Interviewer: The target is an Activator of Hsp90 ATPase homologue 1/2-like C-terminal domain-containing protein from Actinomadura, possibly just one domain of it: MTDASFRPGAALSRDPGTERPVLRLDHRYPRPAERIWRALTDGAELSRWTPWEVAVDPVPGGAIRLAFAGGAPEAGTVTAAEQPRLLEFHWPGIPGSPYDENLRWTVSPDAGGSVLVLDVTLQDLAHAPQSAAGYHLSLAHLDDLLAGRPVRRAQIPPADPRFQPLVDHYTAVLPGEV

The starting design is a 70-residue minibinder: MDKKELKNILAVLYFEFASEYKNEKVIEKIEELGEEFLEENPNIFKMSREEKRKAFGKLYKKVKKEVKKL

Predicted starting complex, target first:
Amino acid sequence: MTDASFRPGAALSRDPGTERPVLRLDHRYPRPAERIWRALTDGAELSRWTPWEVAVDPVPGGAIRLAFAGGAPEAGTVTAAEQPRLLEFHWPGIPGSPYDENLRWTVSPDAGGSVLVLDVTLQDLAHAPQSAAGYHLSLAHLDDLLAGRPVRRAQIPPADPRFQPLVDHYTAVLPGEV
Amino acid sequence: MDKKELKNILAVLYFEFASEYKNEKVIEKIEELGEEFLEENPNIFKMSREEKRKAFGKLYKKVKKEVKKL
Repeated sequence: MTDASFRPGAALSRDPGTERPVLRLDHRYPRPAERIWRALTDGAELSRWTPWEVAVDPVPGGAIRLAFAGGAPEAGTVTAAEQPRLLEFHWPGIPGSPYDENLRWTVSPDAGGSVLVLDVTLQDLAHAPQSAAGYHLSLAHLDDLLAGRPVRRAQIPPADPRFQPLVDHYTAVLPGEV
Repeated sequence: MDKKELKNILAVLYFEFASEYKNEKVIEKIEELGEEFLEENPNIFKMSREEKRKAFGKLYKKVKKEVKKL
């Protein structure tokens, strides 16, 4: 499977409640919603397909802790969890970075598979291409995980040779304002 | 120097300056400034969230300024 064959849907909008930009990525996986739910909520699985080392308590008010590449974890909060269709959490990022984000994952059954939608409420629209590139790689790794293929993720997304081409791609295709 | 803390700092800087990631001079500058920042702020990850936000904000401005010179 080549990178050219993995093409999630991507869009930008504005959250009318917060006025923050929202990056949407979506992809259909040929697995039932409960299998997708496990990939979203089992910290050991999350640590395989995302660039983070993750521990999560997938209930409203539960803690989520994320760390890059063996770094020190930052604490976030689960704000919604409705198995198997909805997981939402806030990850404040490293303080002062542009990556204070809210992630909302929705899973909808679709003809023997599921559509996974990720809505990322961004701190700053200018960083949408970098966030899109990172989440694109994670969603591609999720495809490998779900297919039983080896998952080979870089220690951080910029170390993946596909990262910068994806940043360039999303810079070209995402709108410059919302 | 705590290598885990340095990795966090560098990961954020690499994300911020991804369009320049392939430039070896930019990479070297980012690593130099990240190391200097941690040396100047050895307890940065134990500080309050607001103190961390202010310190990292200064780091990003300095990195942006220095990278533009390259």

What is the site like?

Designer: It is mostly target loops, including Phe68 to Ala72, Ile94 to Asp100, and Ile156. Helices contribute His127, Gln130, Pro157 to Ala159, Phe163 and Gln164, and a strand supplies Glu74. The starting design has no reliable placement on the target. Every structure and binding effect here is computed, and however plausible, none is measured.

Interviewer: The first trial puts valine in place of Ala11, in the binder's first helix. What happens?

Designer: It is predicted to improve binding greatly. The binder now settles into a definite pose, with Val11 against the target's Phe68, Ile94 and Ile156. Its branched side chain probably fills a hydrophobic patch that alanine is too short to cover. This becomes the working design.

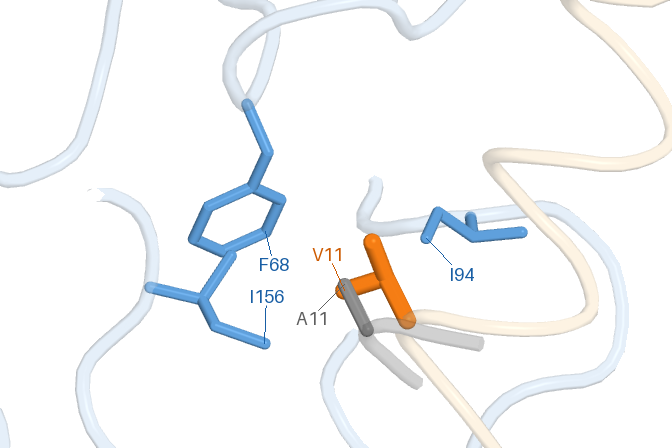
Valine in place of Ala11 beside Phe68, Ile94 and Ile156, with the old side chain gray, the new one orange and target residues blue. Only one of the repeated predictions is pictured each time, with dashes for its possible hydrogen bonds; some don't hold up in repeat predictions, and the text doesn't count them.

Interviewer: What about aspartate in place of Asn8, on the same helix?

Designer: That is computed to be strongly unfavorable, and no dependable pose remains. Asn8 lies against the target's Gly71, Ala72 and Ile94, hydrogen bonding to the Ala72 backbone and to Glu74. Aspartate lacks the amide's donor group and would probably repel Glu74. Asn8 stays.

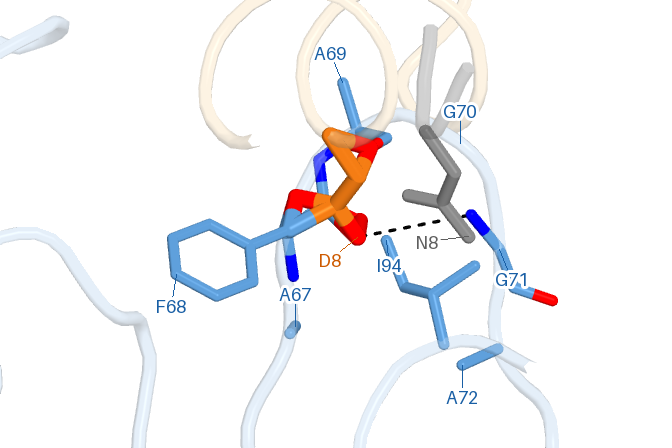
Aspartate in place of Asn8, with the target's Ala67 to Ala72 and Ile94.

Interviewer: And phenylalanine in place of Tyr14, further along that helix?

Designer: Binding is predicted to be severely impaired, and the placement becomes uncertain. Tyr14 rests on the target's Ile156. Phenylalanine removes only the hydroxyl, which has no identified hydrogen bond to the target, so the contacts don't explain the loss. We keep tyrosine.

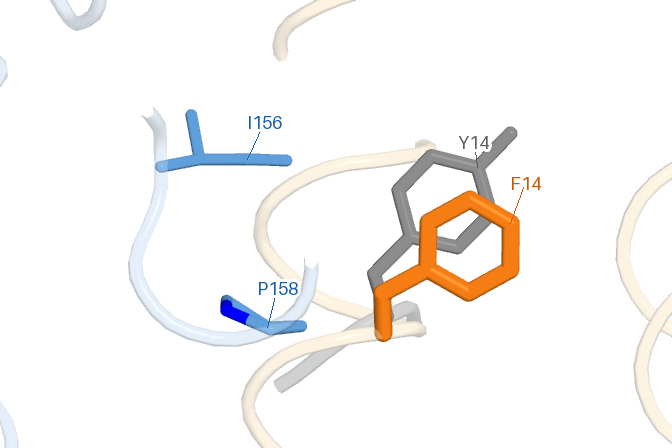
Phenylalanine in place of Tyr14, with the target's Ile156 and Pro158.

Interviewer: How does methionine fare in place of its neighbor, Phe15?

Designer: It is computed to be favorable, and joins the working design. Phe15 contacts the target's Phe68, Tyr99, Pro157, Pro158 and Phe163, while methionine keeps Tyr99, Pro158 and Phe163. Despite touching less, a flexible hydrophobic chain may fit among these rings more comfortably than a rigid one.

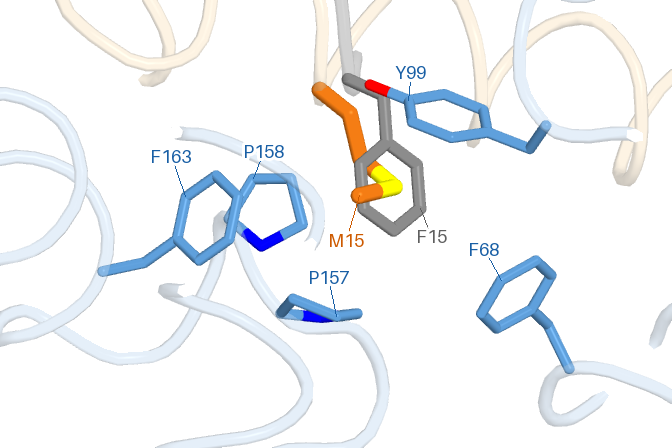
Methionine in place of Phe15, among the target's Phe68, Tyr99, Pro157, Pro158 and Phe163.

Interviewer: With Met15 present, what does aspartate in place of Asn8 do?

Designer: Again it is predicted to impair binding heavily, leaving no trustworthy pose. Here Asn8 touches the target's Gly71 and Ile94 and bonds to the Ala72 backbone, though not to Glu74. That suggests the backbone hydrogen bond matters in its own right. The mutation is dropped.

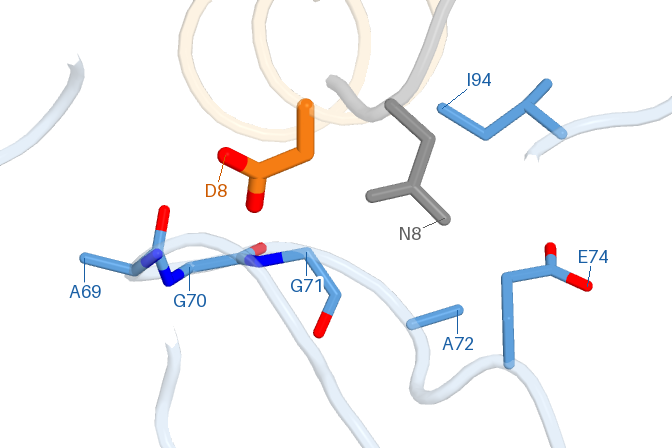
Aspartate in place of Asn8, laid onto the earlier design's pose near the target's Gly71, Ala72, Glu74 and Ile94.

Interviewer: Suppose we put histidine in place of Tyr14?

Designer: The computed effect is very unfavorable, so tyrosine remains. Both side chains meet the target's Ile156 and Pro158, but the binder's Tyr21 loses touch with Ile156. A smaller, more polar ring may cover this nonpolar surface less well, though phenylalanine's result shows that hydrophobicity alone isn't enough.

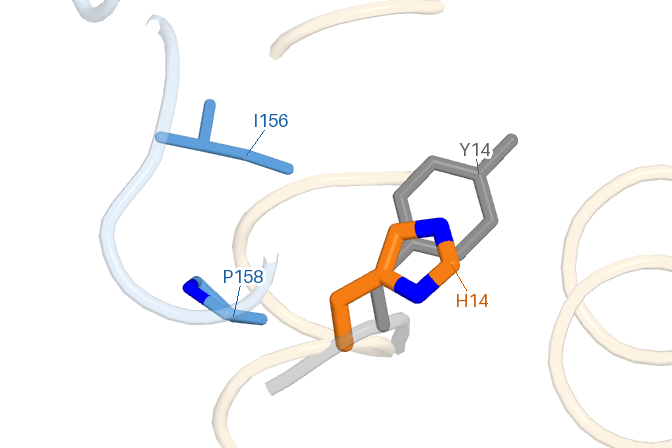
Histidine in place of Tyr14, with the target's Ile156 and Pro158.

Interviewer: In the binder's third helix, what comes of valine in place of Lys52?

Designer: That is predicted to improve binding, and is carried forward. Lysine touches the target's Pro95, whereas valine also meets Gly96 and Ser97, so a compact, uncharged group may nestle better against this loop. Elsewhere, the binder's Lys7 gains a hydrogen bond to the target's Ala69 backbone, Met15 reaches Gln130, and Val12 picks up Pro98. Asn8 and Val12 both leave the target's Ile94.

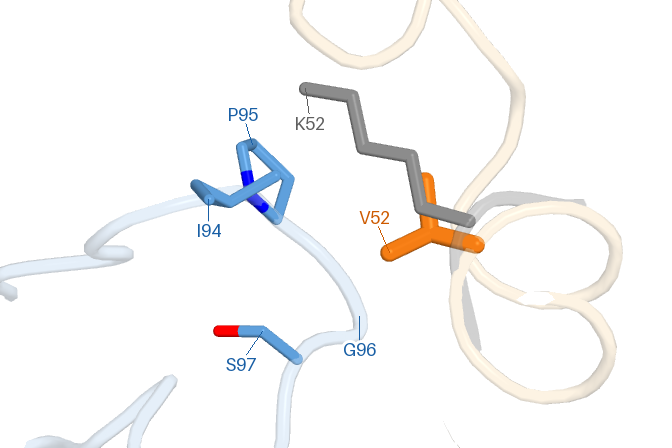
Valine in place of Lys52 beside the target's Ile94 to Ser97, with the old binder laid onto the new pose.

Interviewer: This trial combines histidine in place of Tyr14 with aspartate in place of Glu16, both in the first helix. What is the result?

Designer: Together they are computed to be highly unfavorable, and neither is kept. His14 holds the target's Pro158 but gives up Ile156. Asp16 retains glutamate's hydrogen bond to the target's His127 and adds one to Tyr99. The binder's Ala18, Arg49 and Val52 lose contact with Pro158, Gly96 and Ser97, respectively. Histidine is suspect from before, but this trial can't divide the blame.

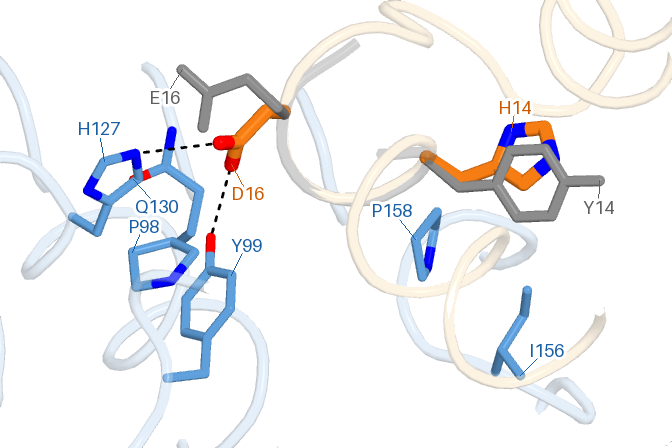
Histidine in place of Tyr14 and aspartate in place of Glu16, with the target's Tyr99, His127, Ile156 and Pro158.

Interviewer: What about glutamate in place of Ala18, in the loop after that helix?

Designer: It is predicted to impair binding sharply, with no clear pose left. Alanine's methyl sits against the target's Pro158 and Phe163, nonpolar rings that would likely offer a charged group little compensation for shedding water. Ala18 stays.

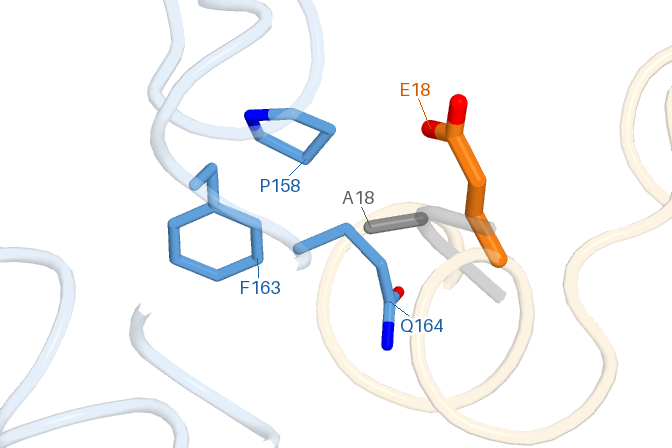
Glutamate in place of Ala18, with the target's Pro158, Phe163 and Gln164.

Interviewer: And proline in place of Glu16?

Designer: This is computed to be markedly unfavorable, and the binder adopts a different pose. The hydrogen bond to the target's His127 disappears, and proline lies against Ser97 and Tyr99 instead. It has no polar side chain and may also distort the helix. The working design is unchanged.

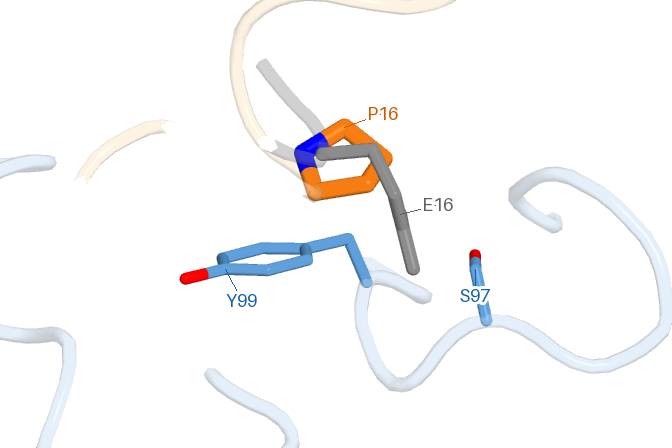
Proline in place of Glu16 near the target's Ser97 and Tyr99, with the old binder laid onto the new pose.

Interviewer: What does aspartate in place of Glu16 do alone?

Designer: It is predicted to impair binding greatly, so it isn't adopted. It bonds to the target's Tyr99 as well as His127, but the binder's Lys7 loses its bond to the Ala69 backbone, Phe45 leaves Ile94, and Arg49 leaves Gly96. Perhaps, in this setting, the shorter side chain makes its bonds at the expense of the wider fit.

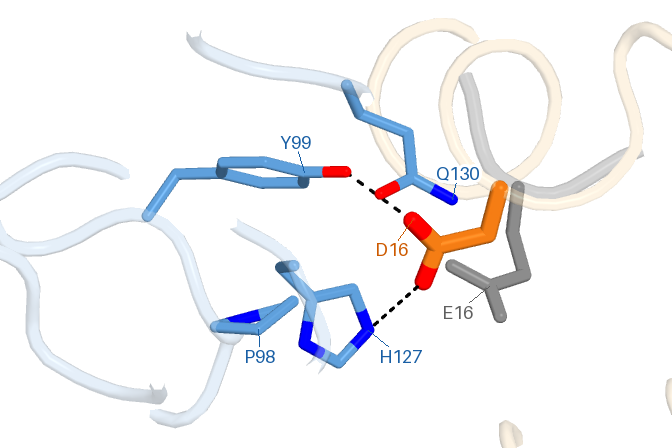
Aspartate in place of Glu16, with the target's Pro98, Tyr99, His127 and Gln130.

Interviewer: Now take aspartate in place of Glu16 together with methionine in place of Tyr60, in the third helix. How does that fare?

Designer: The pair is computed to be favorable, and both enter the working design. Asp16 again bonds to the target's Tyr99 and His127. Tyr60 rests on the target's Pro98, while Met60 only grazes His127. Comparison with the previous trial shows that methionine makes the difference when Asp16 is present, perhaps because removing the bulky ring lets the binder settle. We don't know what Met60 would do alone.

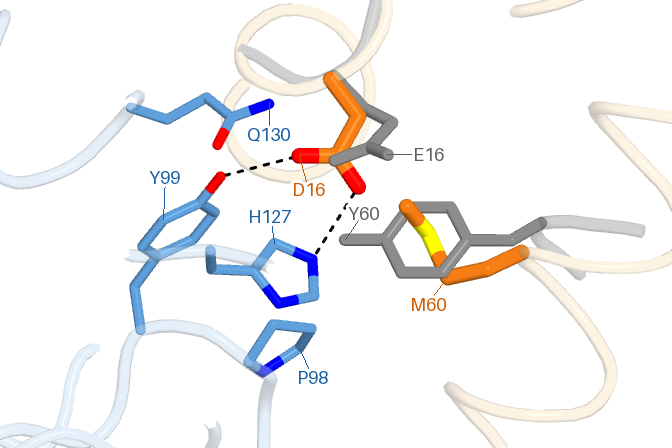
Aspartate in place of Glu16 and methionine in place of Tyr60, with the target's Pro98, Tyr99, His127 and Gln130.

Interviewer: What happens with valine in place of Tyr21, in the loop after the first helix?

Designer: Predicted binding is essentially unchanged, and Tyr21 stays. Tyrosine covers the target's Ile156, Pro158 and Ala159, while valine makes no lasting contact. The binder's Ala18 also loses Pro158, and Asp16 gains packing against Tyr99. The ring's contacts seem dispensable, or else are offset.

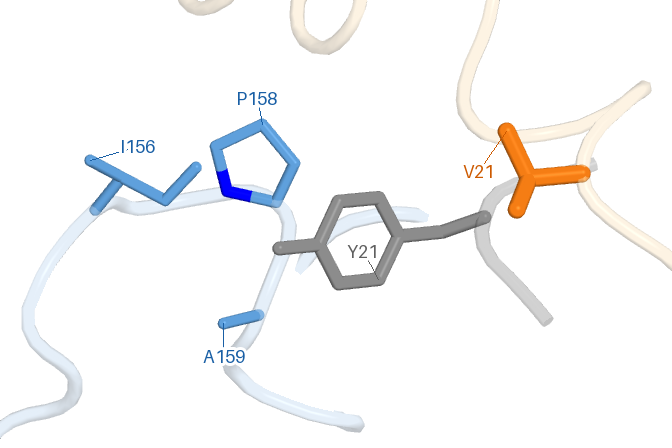
Valine in place of Tyr21, with the target's Ile156, Pro158 and Ala159.

Interviewer: How about serine in place of Asp16?

Designer: That is predicted to impair binding, so aspartate remains. Serine keeps the hydrogen bond to the target's Tyr99 but loses His127, probably being too short to bridge them. The binder's Val12 shifts from Pro98 to Ser97, and Arg53 and Phe56 gain Pro95 and Gly96, respectively. Meanwhile its Ala18 and Ser19 lose packing against Pro158 and Gln164.

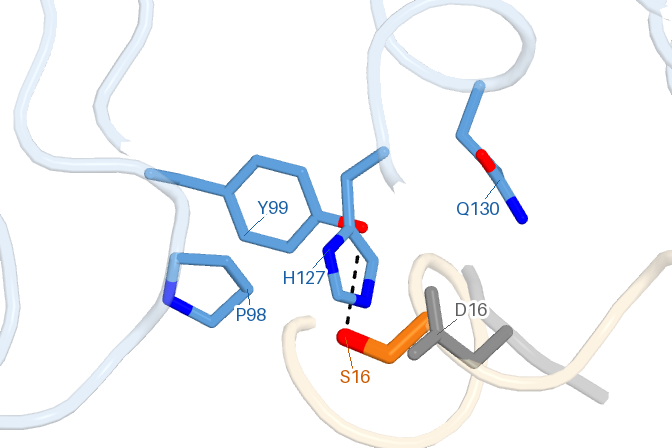
Serine in place of Asp16, with the target's Pro98, Tyr99, His127 and Gln130.

Interviewer: And leucine in place of Arg53, in the third helix?

Designer: It is computed to be strongly unfavorable, and the pose becomes unreliable. Arginine only brushes the target's Gly96 and Gln123, so direct contacts don't account for this. Its charge or its role within the binder may matter. We retain it.

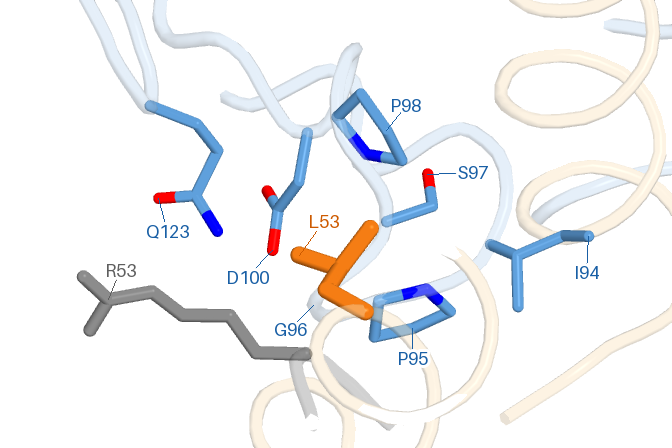
Leucine in place of Arg53, laid onto the earlier design's pose near the target's Gly96, Asp100 and Gln123.

Interviewer: Back in the loop, what does leucine in place of Ala18 do?

Designer: Binding is predicted to be badly impaired, with no convincing placement. Leucine is nonpolar like the target's Pro158 and Phe163, but may not fit where alanine's methyl sits. So charge is probably not glutamate's only problem. Alanine is kept.

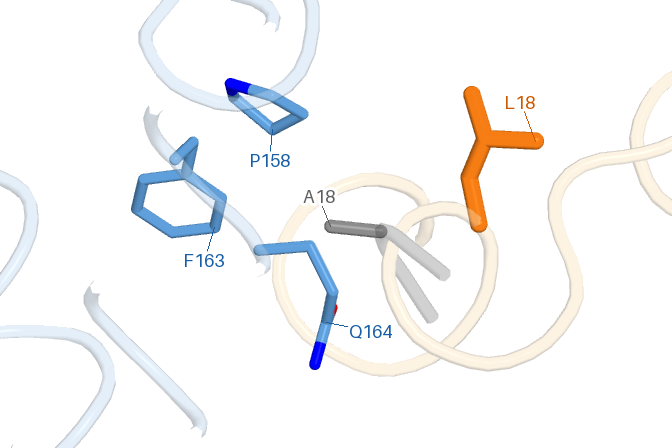
Leucine in place of Ala18, with the target's Pro158, Phe163 and Gln164.

Interviewer: And tyrosine in place of Ala18?

Designer: It is computed to be unfavorable, though less so than leucine, and isn't kept. Tyrosine gives up the target's Pro158, keeps Phe163 and reaches Gln164 and Val167. The binder's Ser19 loses its packing and backbone hydrogen bond with Gln164, and Lys7 loses its bond to Ala69. Size alone can't explain the pattern, but the flat ring may find an alternative resting place at its neighbors' expense.

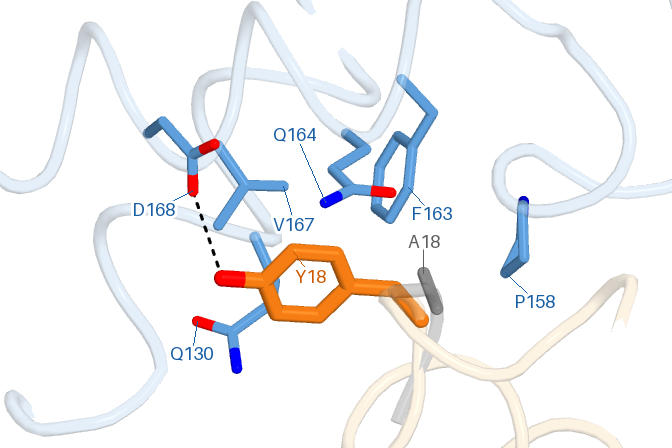
Tyrosine in place of Ala18, with the target's Pro158, Phe163, Gln164 and Val167.

Interviewer: Which design is best overall?

Designer: The working design carrying Val11, Met15, Asp16, Val52 and Met60. It has a confidently modelled interface and is predicted to improve binding greatly over the start: MDKKELKNILVVLYMDFASEYKNEKVIEKIEELGEEFLEENPNIFKMSREEVRKAFGKLMKKVKKEVKKL

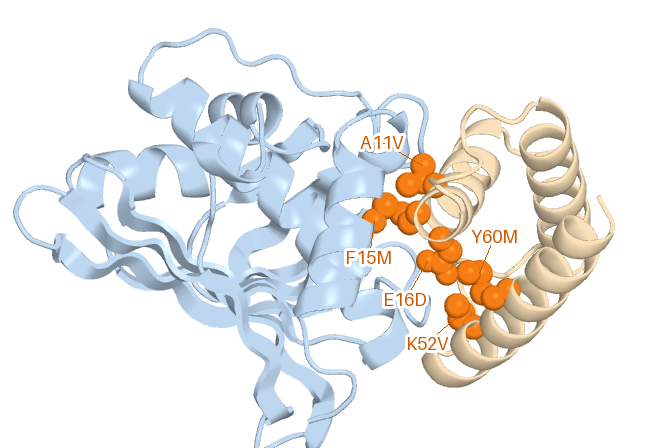
The whole final complex, with the target pale blue, the binder pale orange and side chains that differ from the start as orange spheres.

Interviewer: So what does this target want from a binder?

Designer: The predictions favor a hydrophobic face on the first helix: valine at 11 against the target's Phe68 and Ile156, tyrosine at 14 on Ile156 and Pro158, and flexible methionine at 15 among Tyr99, Pro158 and Phe163. Just beyond, they favor a small alanine at 18.

Polar contacts flank that face. The binder's Asn8 bonds to the target's Ala72 backbone and Glu74, and an acidic residue at 16 reaches His127, with aspartate favored only alongside Met60. On the third helix, compact Val52 and the ring of Phe56 cover the target's Ile94 to Pro98 loop, while Arg49 forms a salt bridge with Asp100, though positions 49 and 56 are untested.

The predictions argue against aspartate at 8, phenylalanine or histidine at 14, proline or serine at 16, larger side chains at 18, and leucine at 53. They also caution against trading the fit of the whole interface for an extra local contact.